Designing an antibody against Spore-associated protein A

A loop phenylalanine of Spore-associated protein A lies where both chains of the starting antibody Fv meet the target, close to two tryptophans and several acidic residues. Every structure and outcome here is computed by a structure prediction model, and no binding was measured.

Target: MGVLQPAEAHTASEAIAAGCGSGFKTVTDGHRAVTTPTGAKWGDVYLTYNASTRENCVVTVKTSYHGTASKTLARIAIEGESSFHQDWKAYEHFAAIKVKAGGKCVAYWADIAAPTGTAHAAGGRWDFANCG

Starting antibody: VH: QVQLQQPGAELVKPGASVKLSCKASGYPFRDVPMNWVKQRPGQGLEWIGNIQPHYGNTHYNEKFKNKATLTVDTSSSTAYMQLSSLTSDDSAVYYCANYSVVLDYWGQGTLVTVSA VL: DIVMTQAAPSVPVTPGESVSISCRSSKSLLGSDGRNKLYWFLQRPGQSPQLLIYRGSRRFSGVPDRFSGSGSGTAFTLRISRVEAEDVGVYYCLQNVNNLNTFGAGTKLELK

A model of the two together, with the target as the first chain:
């Protein structure tokens, strides 16, 4: 029985493929660090687009607490809708939300809670852009 | 159901300070900036400033930067505005509000009356 | 230091008429993303303000289509077609450039 090493966090490509599927690529201005109030980075959030399906997908990838379940948020707002779309559940690796938003402007956001639930990291772009 | 709950009134003495509260529920408090807006009786709206609750960063109208201090308590989803060195010119209704491309919610306002 | 000007303090109207309310800014409200950082709010008597228009021309969710916004840069117009009695109140423009906000002085819509 060897010593188990911590698994590396998912790469952006791995998390996008697993959470969104094939054909999704990060858009311009589609990447933010997910940081605590003091600036510590706990992960990354990606806004992606599939031109063939005209879908957007937001993926929040954990690096801190990777492999330990904690509440993880991927959220997208579509201009013209009165509510958000989100995936907000306890995950070990990543959260993802996929919506049909081609031709519409979107906003995206992420959150990673500590496993104890007292601290959070967040990031994203909470303003509409990426309207193609 | 989104709510921004503010106390209805505060009676305070000149020269004192007051800390106004705005308790939020029904939306992701940490993600959305909170704005504070002043309205004297029969007058227009004045923007005081805002705070991003997760990061704690603030922006102030220059007129109010030595009058108002904005803070949050993310554990209770409550935003605060402290008004210092109160004078009769500070007698007004004070609103907390979030307004953005997907949100538009306002508290009912707190009437602050500065009276000896 | 953007100054917002609503030149008309009040506009009288008869129900069913159309009316326009103007707002001008001392500097362009176009952000680096090419979008106007301009809001319109209505405050009905005894109520908190409510958002009508964002980005100069986009209706907020649930706002009737008789409300429309136009203009760009430094000059903006709110148009209300077929005014109803419930449209009475004070209309404010607001700029939101670089995370700073400034309200106009307001334009009161009054029944004749």
């Amino acid at each position: 029985m060897g010593v188990l090493q911590p698994a590396e966090a998912h790469t952006a490509s791995e998390a996008i493929a697993a959470g969104c599927g094939s054909g999704f690529k990060t858009v311009t201005d589609g990447h933010r660090a997910v940081t605590t109030p003091t600036g510590a980075k706990w992960g990354d959030v990606y806004l992606t687009y599939n031109a063939s399906t005209r879908e957007n997908c937001v993926v929040t990838v954990k690096t801190s607490y990777h492999g330990t379940a904690s509440k993880t948020l991927a959220r997208i707002a579509i201009e013209g809708e009165s509510s958000f779309h989100q995936d907000w559940k306890a995950y070990e690796h990543f959260a993802a939300i996929k919506v049909k938003a081609g031709g519409k402007c979107v906003a995206y956001w992420a959150d990673i809670a500590a496993p104890t639930g007292t601290a959070h990291a967040a990031g994203g772009r909470w303003d509409f852009a990426n309207c193609g | 159901q989104v709510q921004l709950q503010q106390p209805g009134a505060e009676l305070v003495k000149p020269g004192a300070s007051v800390k106004l509260s705005c308790k939020a529920s029904g939306y992701p408090f940490r993600d959305v900036p909170m704005n504070w807006v002043k309205q004297r009786p029969g007058q227009g709206l004045e923007w005081i400033g805002n705070i991003q609750p997760h990061y704690g960063n603030t922006h102030y109208n220059e007129k109010f930067k030595n009058k108002a201090t904005l803070t949050v308590d993310t554990s209770s989803s409550t935003a605060y505005m402290q008004l210092s060195s109160l004078t009769s010119d500070d007698s007004a209704v004070y609103y907390c509000a979030n307004y953005s491309v997907v949100l538009d919610y306002w508290g009912q306002g707190t009437l602050v009356t500065v009276s000896a | 230091d953007i100054v917002m000007t609503q030149a008309a303090p009040s506009v009288p109207v008869t129900p069913g008429e159309s009316v326009s309310i103007s707002c001008r800014s001392s500097k362009s409200l176009l952000g680096s993303d090419g979008r106007n950082k301009l809001y319109w709010f209505l405050q009905r008597p005894g109520q908190s303000p409510q958002l009508l228009i964002y980005r100069g021309s986009r209706r907020f969710s649930g706002v009737p289509d008789r409300f429309s916004g136009s203009g760009s840069g430094t000059a903006f117009t709110l148009r209300i077609s077929r005014v109803e009695a419930e449209d009475v109140g004070v209309y404010y423009c607001l700029q939101n450039v670089n995370n700073l906000n400034t309200f106009g002085a307001g334009t009161k819509l009054e029944l004749k």

Binder positions are marked HC (heavy chain) or LC (light chain) and numbered sequentially along each chain; unmarked residues belong to the target. Each step alters the template, the best design so far, and is compared with it.

What follows from HC H to T at position 54 and Y to D at 55, with LC R to Y at 55? The HC pair, in CDR-H2, hydrogen-bonds to T35 and A122; the arginine bridges E79 and D127.

Prediction: The variant comes out far behind, with no reliable pose. Removing polar anchors from both chains probably costs too much.

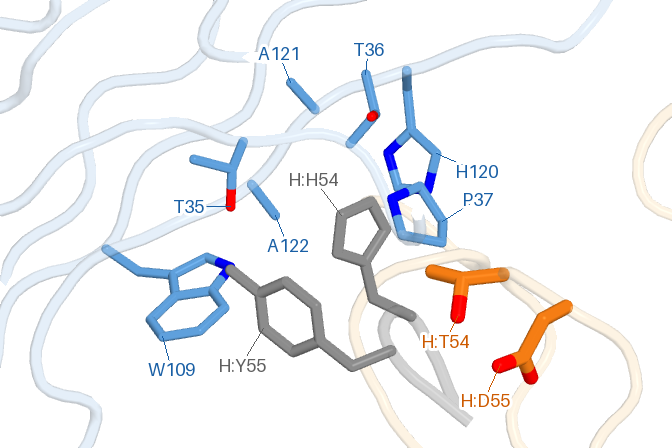
HC T54 and D55 near T35, P37 and A122, with old side chains gray, new ones orange and target residues blue. The close-ups each come from a single predicted structure, whose polar contacts are dashed; a bond that most other predictions lack is treated as absent in the text.

What about HC F to S at position 29, D to G at 31 and L to G at 103? Only the aspartate has steady contacts, bonding to R75 and W109 while lying near the like-charged D111.

Prediction: Predicted affinity increases, and this becomes the template. The pose shifts: HC S29 grazes W126, HC G31 grazes W109, and HC Y27 and V32 settle against R75 and W126 respectively. Less bulk and repulsion may let CDR-H1 reseat.

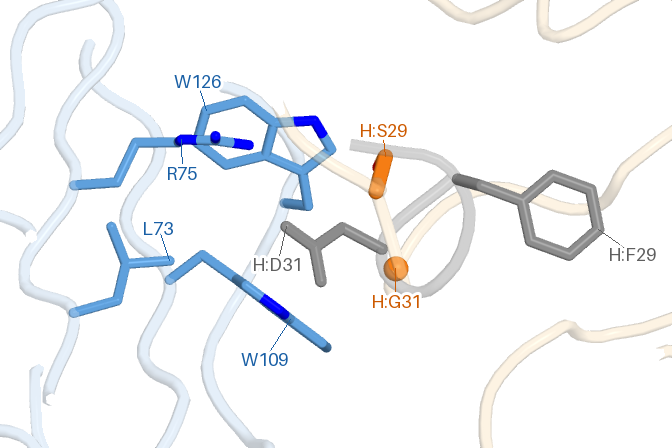
HC G31 and S29 with R75, W109 and W126.

How do HC G to N at position 26, HC V to S at 102 and LC S to Y at 61 fare? The glycine has no steady partner, the valine rests on A77, W126 and F128, and the serine hydrogen-bonds to the G80 and S82 backbone.

Prediction: This is a poorer predicted binder. HC N26 brushes R75, HC S102 hydrogen-bonds to W126, and LC Y61 lies along G80 to S82. Lost nonpolar packing and backbone bonds may outweigh these gains.

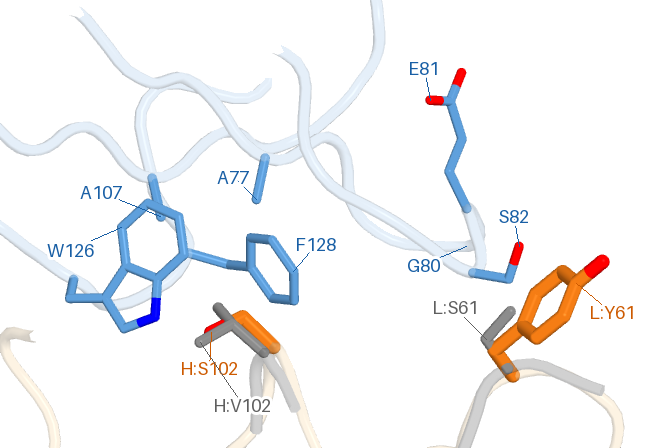
LC Y61 and HC S102 with G80, S82, W126 and F128.

What of HC V to P at position 101 with LC R to K at 35? The CDR-H3 valine touches D127 and F128; the CDR-L1 arginine pairs with D127 and bonds to the F128 backbone.

Prediction: The design is predicted to bind more tightly, and both replacements carry forward. HC P101 stays against F128, and LC K35 keeps the backbone bond. The contacts do not explain the gain, though proline may stiffen the loop.

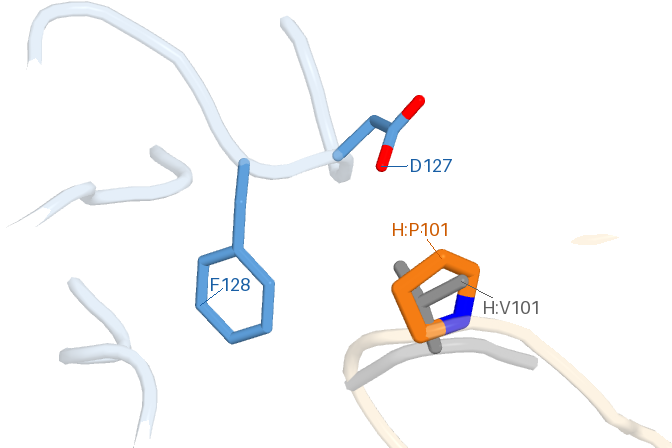
HC P101 beside D127 and F128.

What happens with HC G to S at position 31, HC V to K at 102 and LC S to T at 61? The glycine skims W109 and W126, the valine covers W126 to F128, and the serine meets S82.

Prediction: These replacements are predicted to destabilize the complex greatly, leaving the pose uncertain. A charge among aromatic rings is a plausible cause.

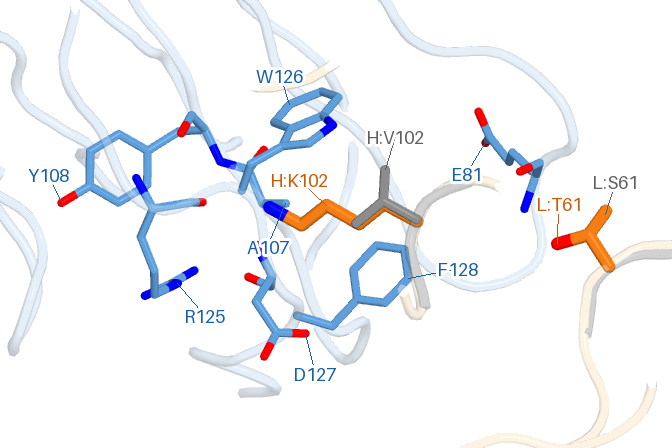
HC K102 and LC T61, overlaid on the template's pose, with E81, W126 and F128.

And HC P to I at position 28, with LC S to R at 61, N to D at 96 and L to R at 100? The proline grazes R75, the serine touches S82, and the CDR-L3 pair lacks steady contacts.

Prediction: This design comes out ahead and becomes the template. LC R61 spans G80, E81 and S82, while the other new residues have no steady partners. Arginine may suit this acidic loop, but its contribution is not isolated.

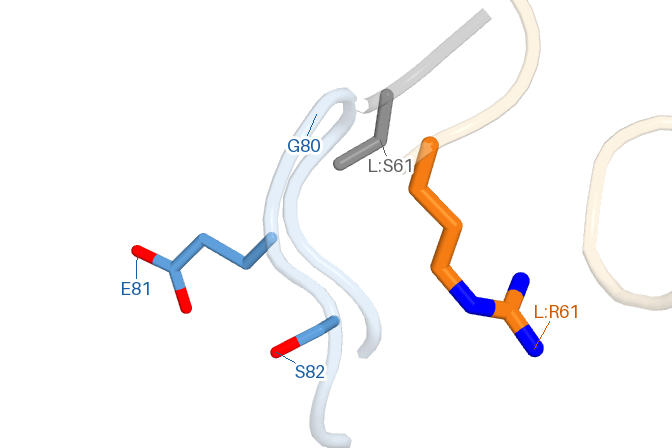
LC R61 alongside G80, E81 and S82.

What comes of HC G to M at position 31, with LC K to Y at 35, Y to H at 54 and R to Y at 58? The glycine skims W126, the lysine pairs with D127, and the tyrosine and arginine bond to E79.

Prediction: Predicted affinity decreases sharply. HC M31 reaches R75 and both tryptophans, but the new LC residues make only glancing contacts. The lost salt bridges probably matter.

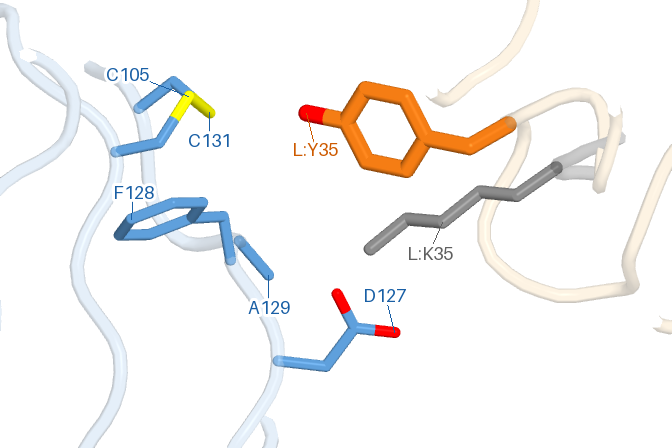
LC Y35 near C105, D127 and F128.

How about HC Y to W at position 27, HC R to S at 30 and LC R to Y at 58? Both HC residues bond to D111, and the LC arginine pairs with E79.

Prediction: The result is a far poorer predicted binder. HC W27 finds no steady partner, HC S30 only grazes W126, and LC Y58 only grazes E79. Releasing both acids is the likely cost.

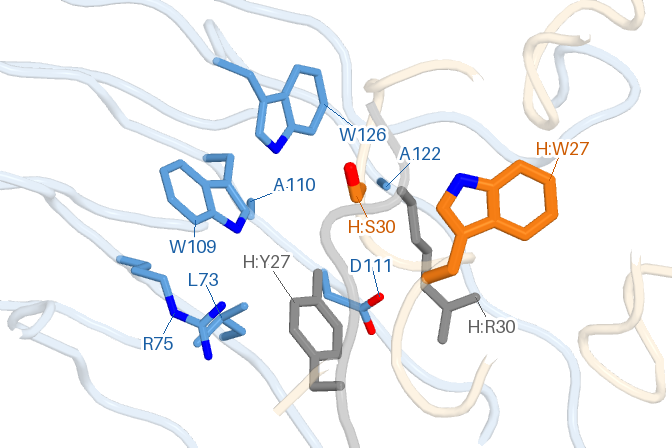
HC S30 and W27 with L73, R75, D111 and W126.

What do HC S to V at position 29 and V to D at 102 do? Both original residues touch W126, and the valine also meets W109 and F128.

Prediction: The variant falls far behind and cannot be placed with confidence. Aspartate probably fits badly in an aromatic patch beside D127.

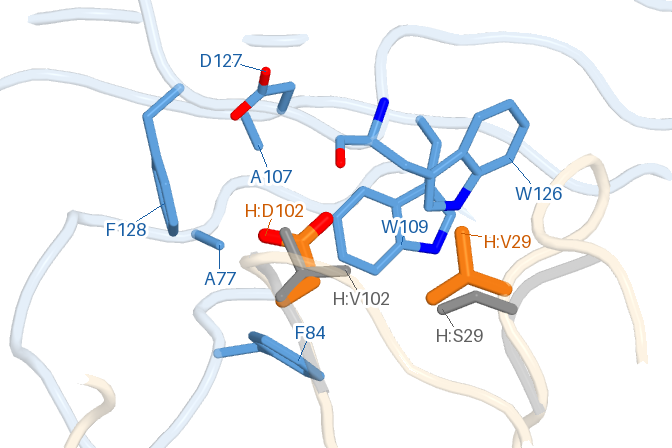
HC D102 and V29, overlaid on the template's pose, near W109, W126 and F128.

What follows from HC Y to L at position 27 and Y to N at 55, with LC R to D at 55 and R to Y at 58? In order, the old residues bond to D111, T35, D127 and E79.

Prediction: The design is predicted to bind far more weakly, and no dependable pose emerges. Besides losing bonds, it may set an acid against D127.

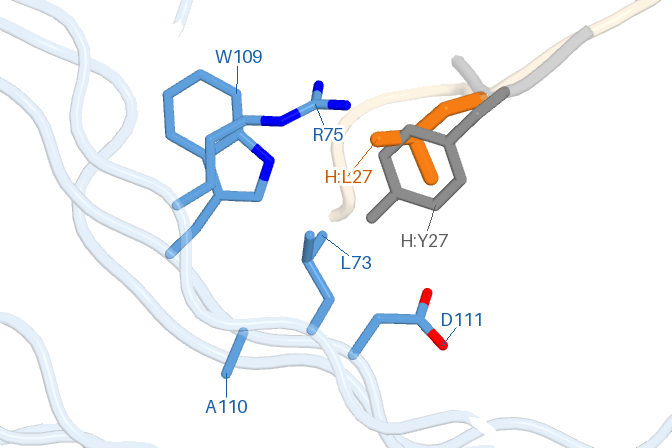
HC L27, overlaid on the template's pose, near L73, R75 and D111.

What about HC R to W at position 30, Y to R at 55 and V to I at 102? The arginine bonds to D111 and H120, the tyrosine bonds to T35, and the valine sits in the aromatic patch.

Prediction: Predicted affinity decreases. HC I102 keeps the same partners, HC W30 hydrogen-bonds to D111 without a salt bridge, and HC R55 retains only P37. The polar losses seem the likelier cause.

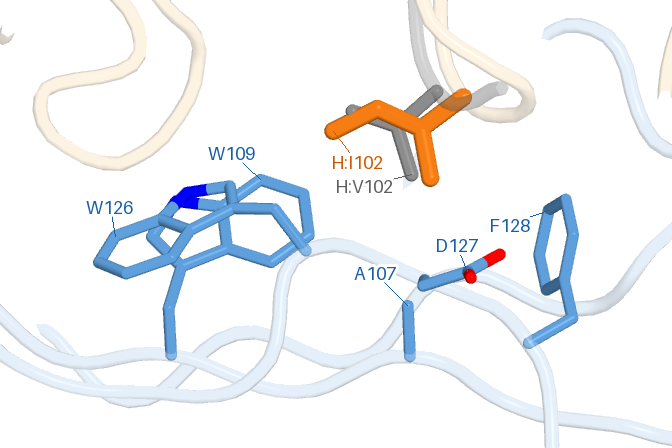
HC I102 among W109, W126 and F128.

How do HC S to P at position 29 and V to I at 102 fare with LC Y to K at 54 and R to E at 61? The HC pair touches W126, the tyrosine meets E79 and F128, and the arginine spans G80 to S82.

Prediction: They are predicted to destabilize the complex severely. LC K54 gains a salt bridge to E79, but LC E61 holds only G80, and HC P101 and LC R55 lose contacts with F128. Loosening around that phenylalanine may be responsible.

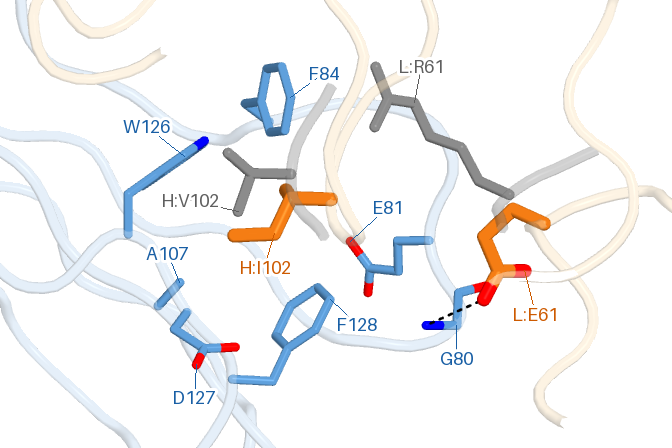
HC I102 and LC E61 with G80, E81, F84 and F128.

What of HC G to F at position 31 and P to K at 101? The glycine brushes W126, and the proline rests on D127 and F128.

Prediction: This pair comes out far behind, without a trustworthy pose. Crowding near the aromatic residues is possible, but there are no contacts to confirm it.

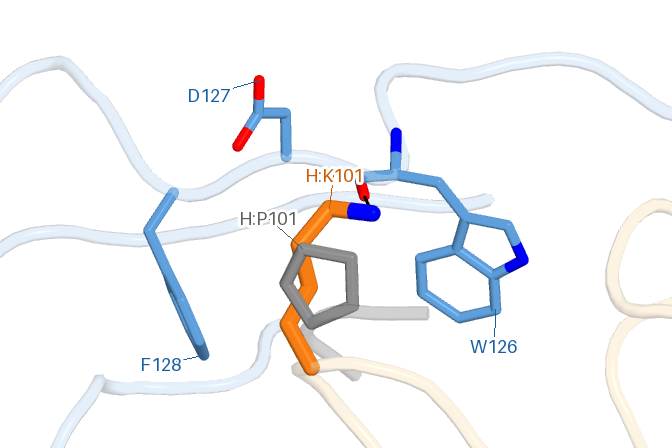
HC K101 with W126, D127 and F128.

And HC R to T at position 30 and G to Y at 31, with LC R to K at 58 and R to S at 61? The arginines engage D111, E79 and the G80 loop respectively; the glycine skims W126.

Prediction: The variant is predicted to bind more weakly. HC Y31 leans on W109 and LC S61 finds backbone hydrogen bonds, apparently too little to offset the lost salt bridges to D111 and E79.

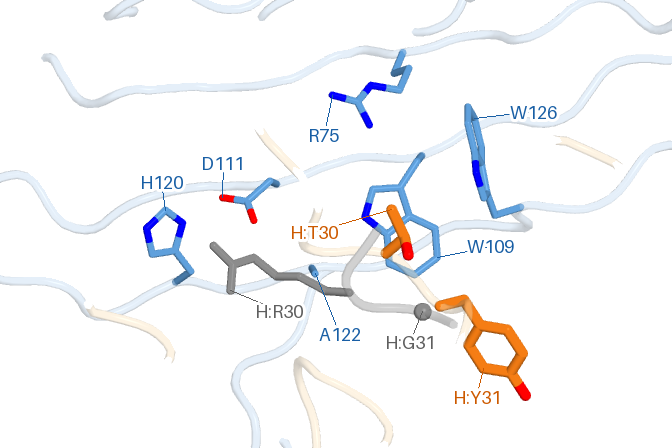
HC T30 and Y31 with W109, D111 and H120.

What happens with HC Y to N at position 55 and LC R to K at 58? The tyrosine bonds to T35 and lies against P37; the arginine pairs with E79.

Prediction: This is a poorer predicted binder. HC N55 scarcely reaches P37, and LC K58 scarcely reaches E79, suggesting that reach and shape matter as well as polarity or charge.

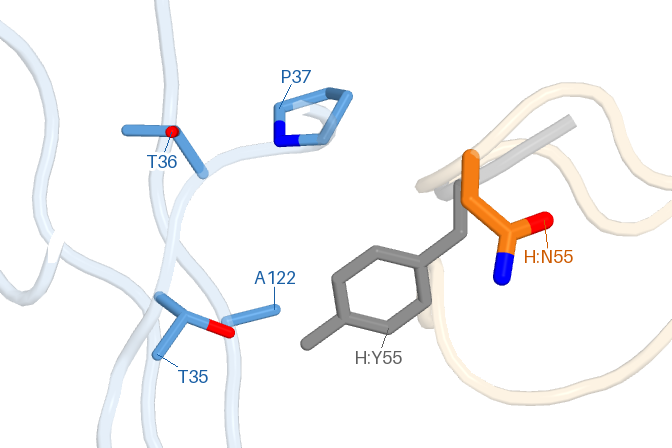
HC N55 near T35, T36 and P37.

What comes of HC G to I at position 31, with LC K to Y at 35 and Y to L at 54? The glycine grazes W126, the lysine bonds to D127 and F128, and the tyrosine meets E79 and F128.

Prediction: Predicted affinity decreases steeply. HC I31 touches W109, but neither new LC residue keeps a steady contact, probably loosening the hold on both acidic loops.

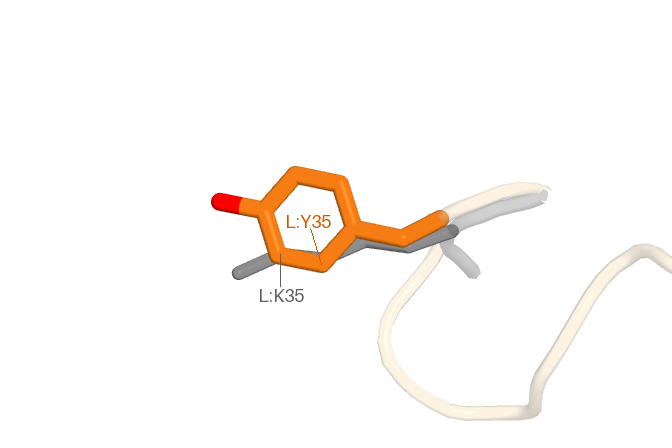
LC K to Y at position 35, with the old binder laid onto the new pose and no target residue close enough to draw.

The best design overall comes from the sixth step and also carries the replacements of the second and fourth. It is predicted to bind far more tightly than the starting antibody, with a confidently modelled interface.

Final antibody: VH: QVQLQQPGAELVKPGASVKLSCKASGYISRGVPMNWVKQRPGQGLEWIGNIQPHYGNTHYNEKFKNKATLTVDTSSSTAYMQLSSLTSDDSAVYYCANYSPVGDYWGQGTLVTVSA VL: DIVMTQAAPSVPVTPGESVSISCRSSKSLLGSDGKNKLYWFLQRPGQSPQLLIYRGSRRFRGVPDRFSGSGSGTAFTLRISRVEAEDVGVYYCLQDVNNRNTFGAGTKLELK

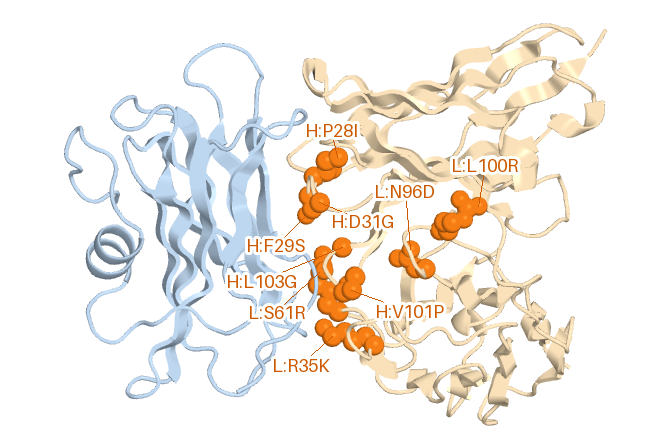
The final complex, with the target pale blue, the binder pale orange and side chains that differ from the start as orange spheres.

The predictions favor compact side chains against the aromatic patch of W109, W126 and F128: HC S29, V32, P101 and V102, with glycine at HC 31. Around it, they favor long basic residues and tyrosines facing the acids: HC Y27 and R30 at D111, LC K35 and R55 at D127, and LC Y54 and R58 at E79. LC R61 lies along E81, while the rings of HC H54 and Y55 hold T35 and P37.

Because replacements always come in groups, each preference is an inference. The patterns to avoid are bulk at HC 31, polar or charged residues at HC 102, and giving up the salt bridges that surround the aromatic patch.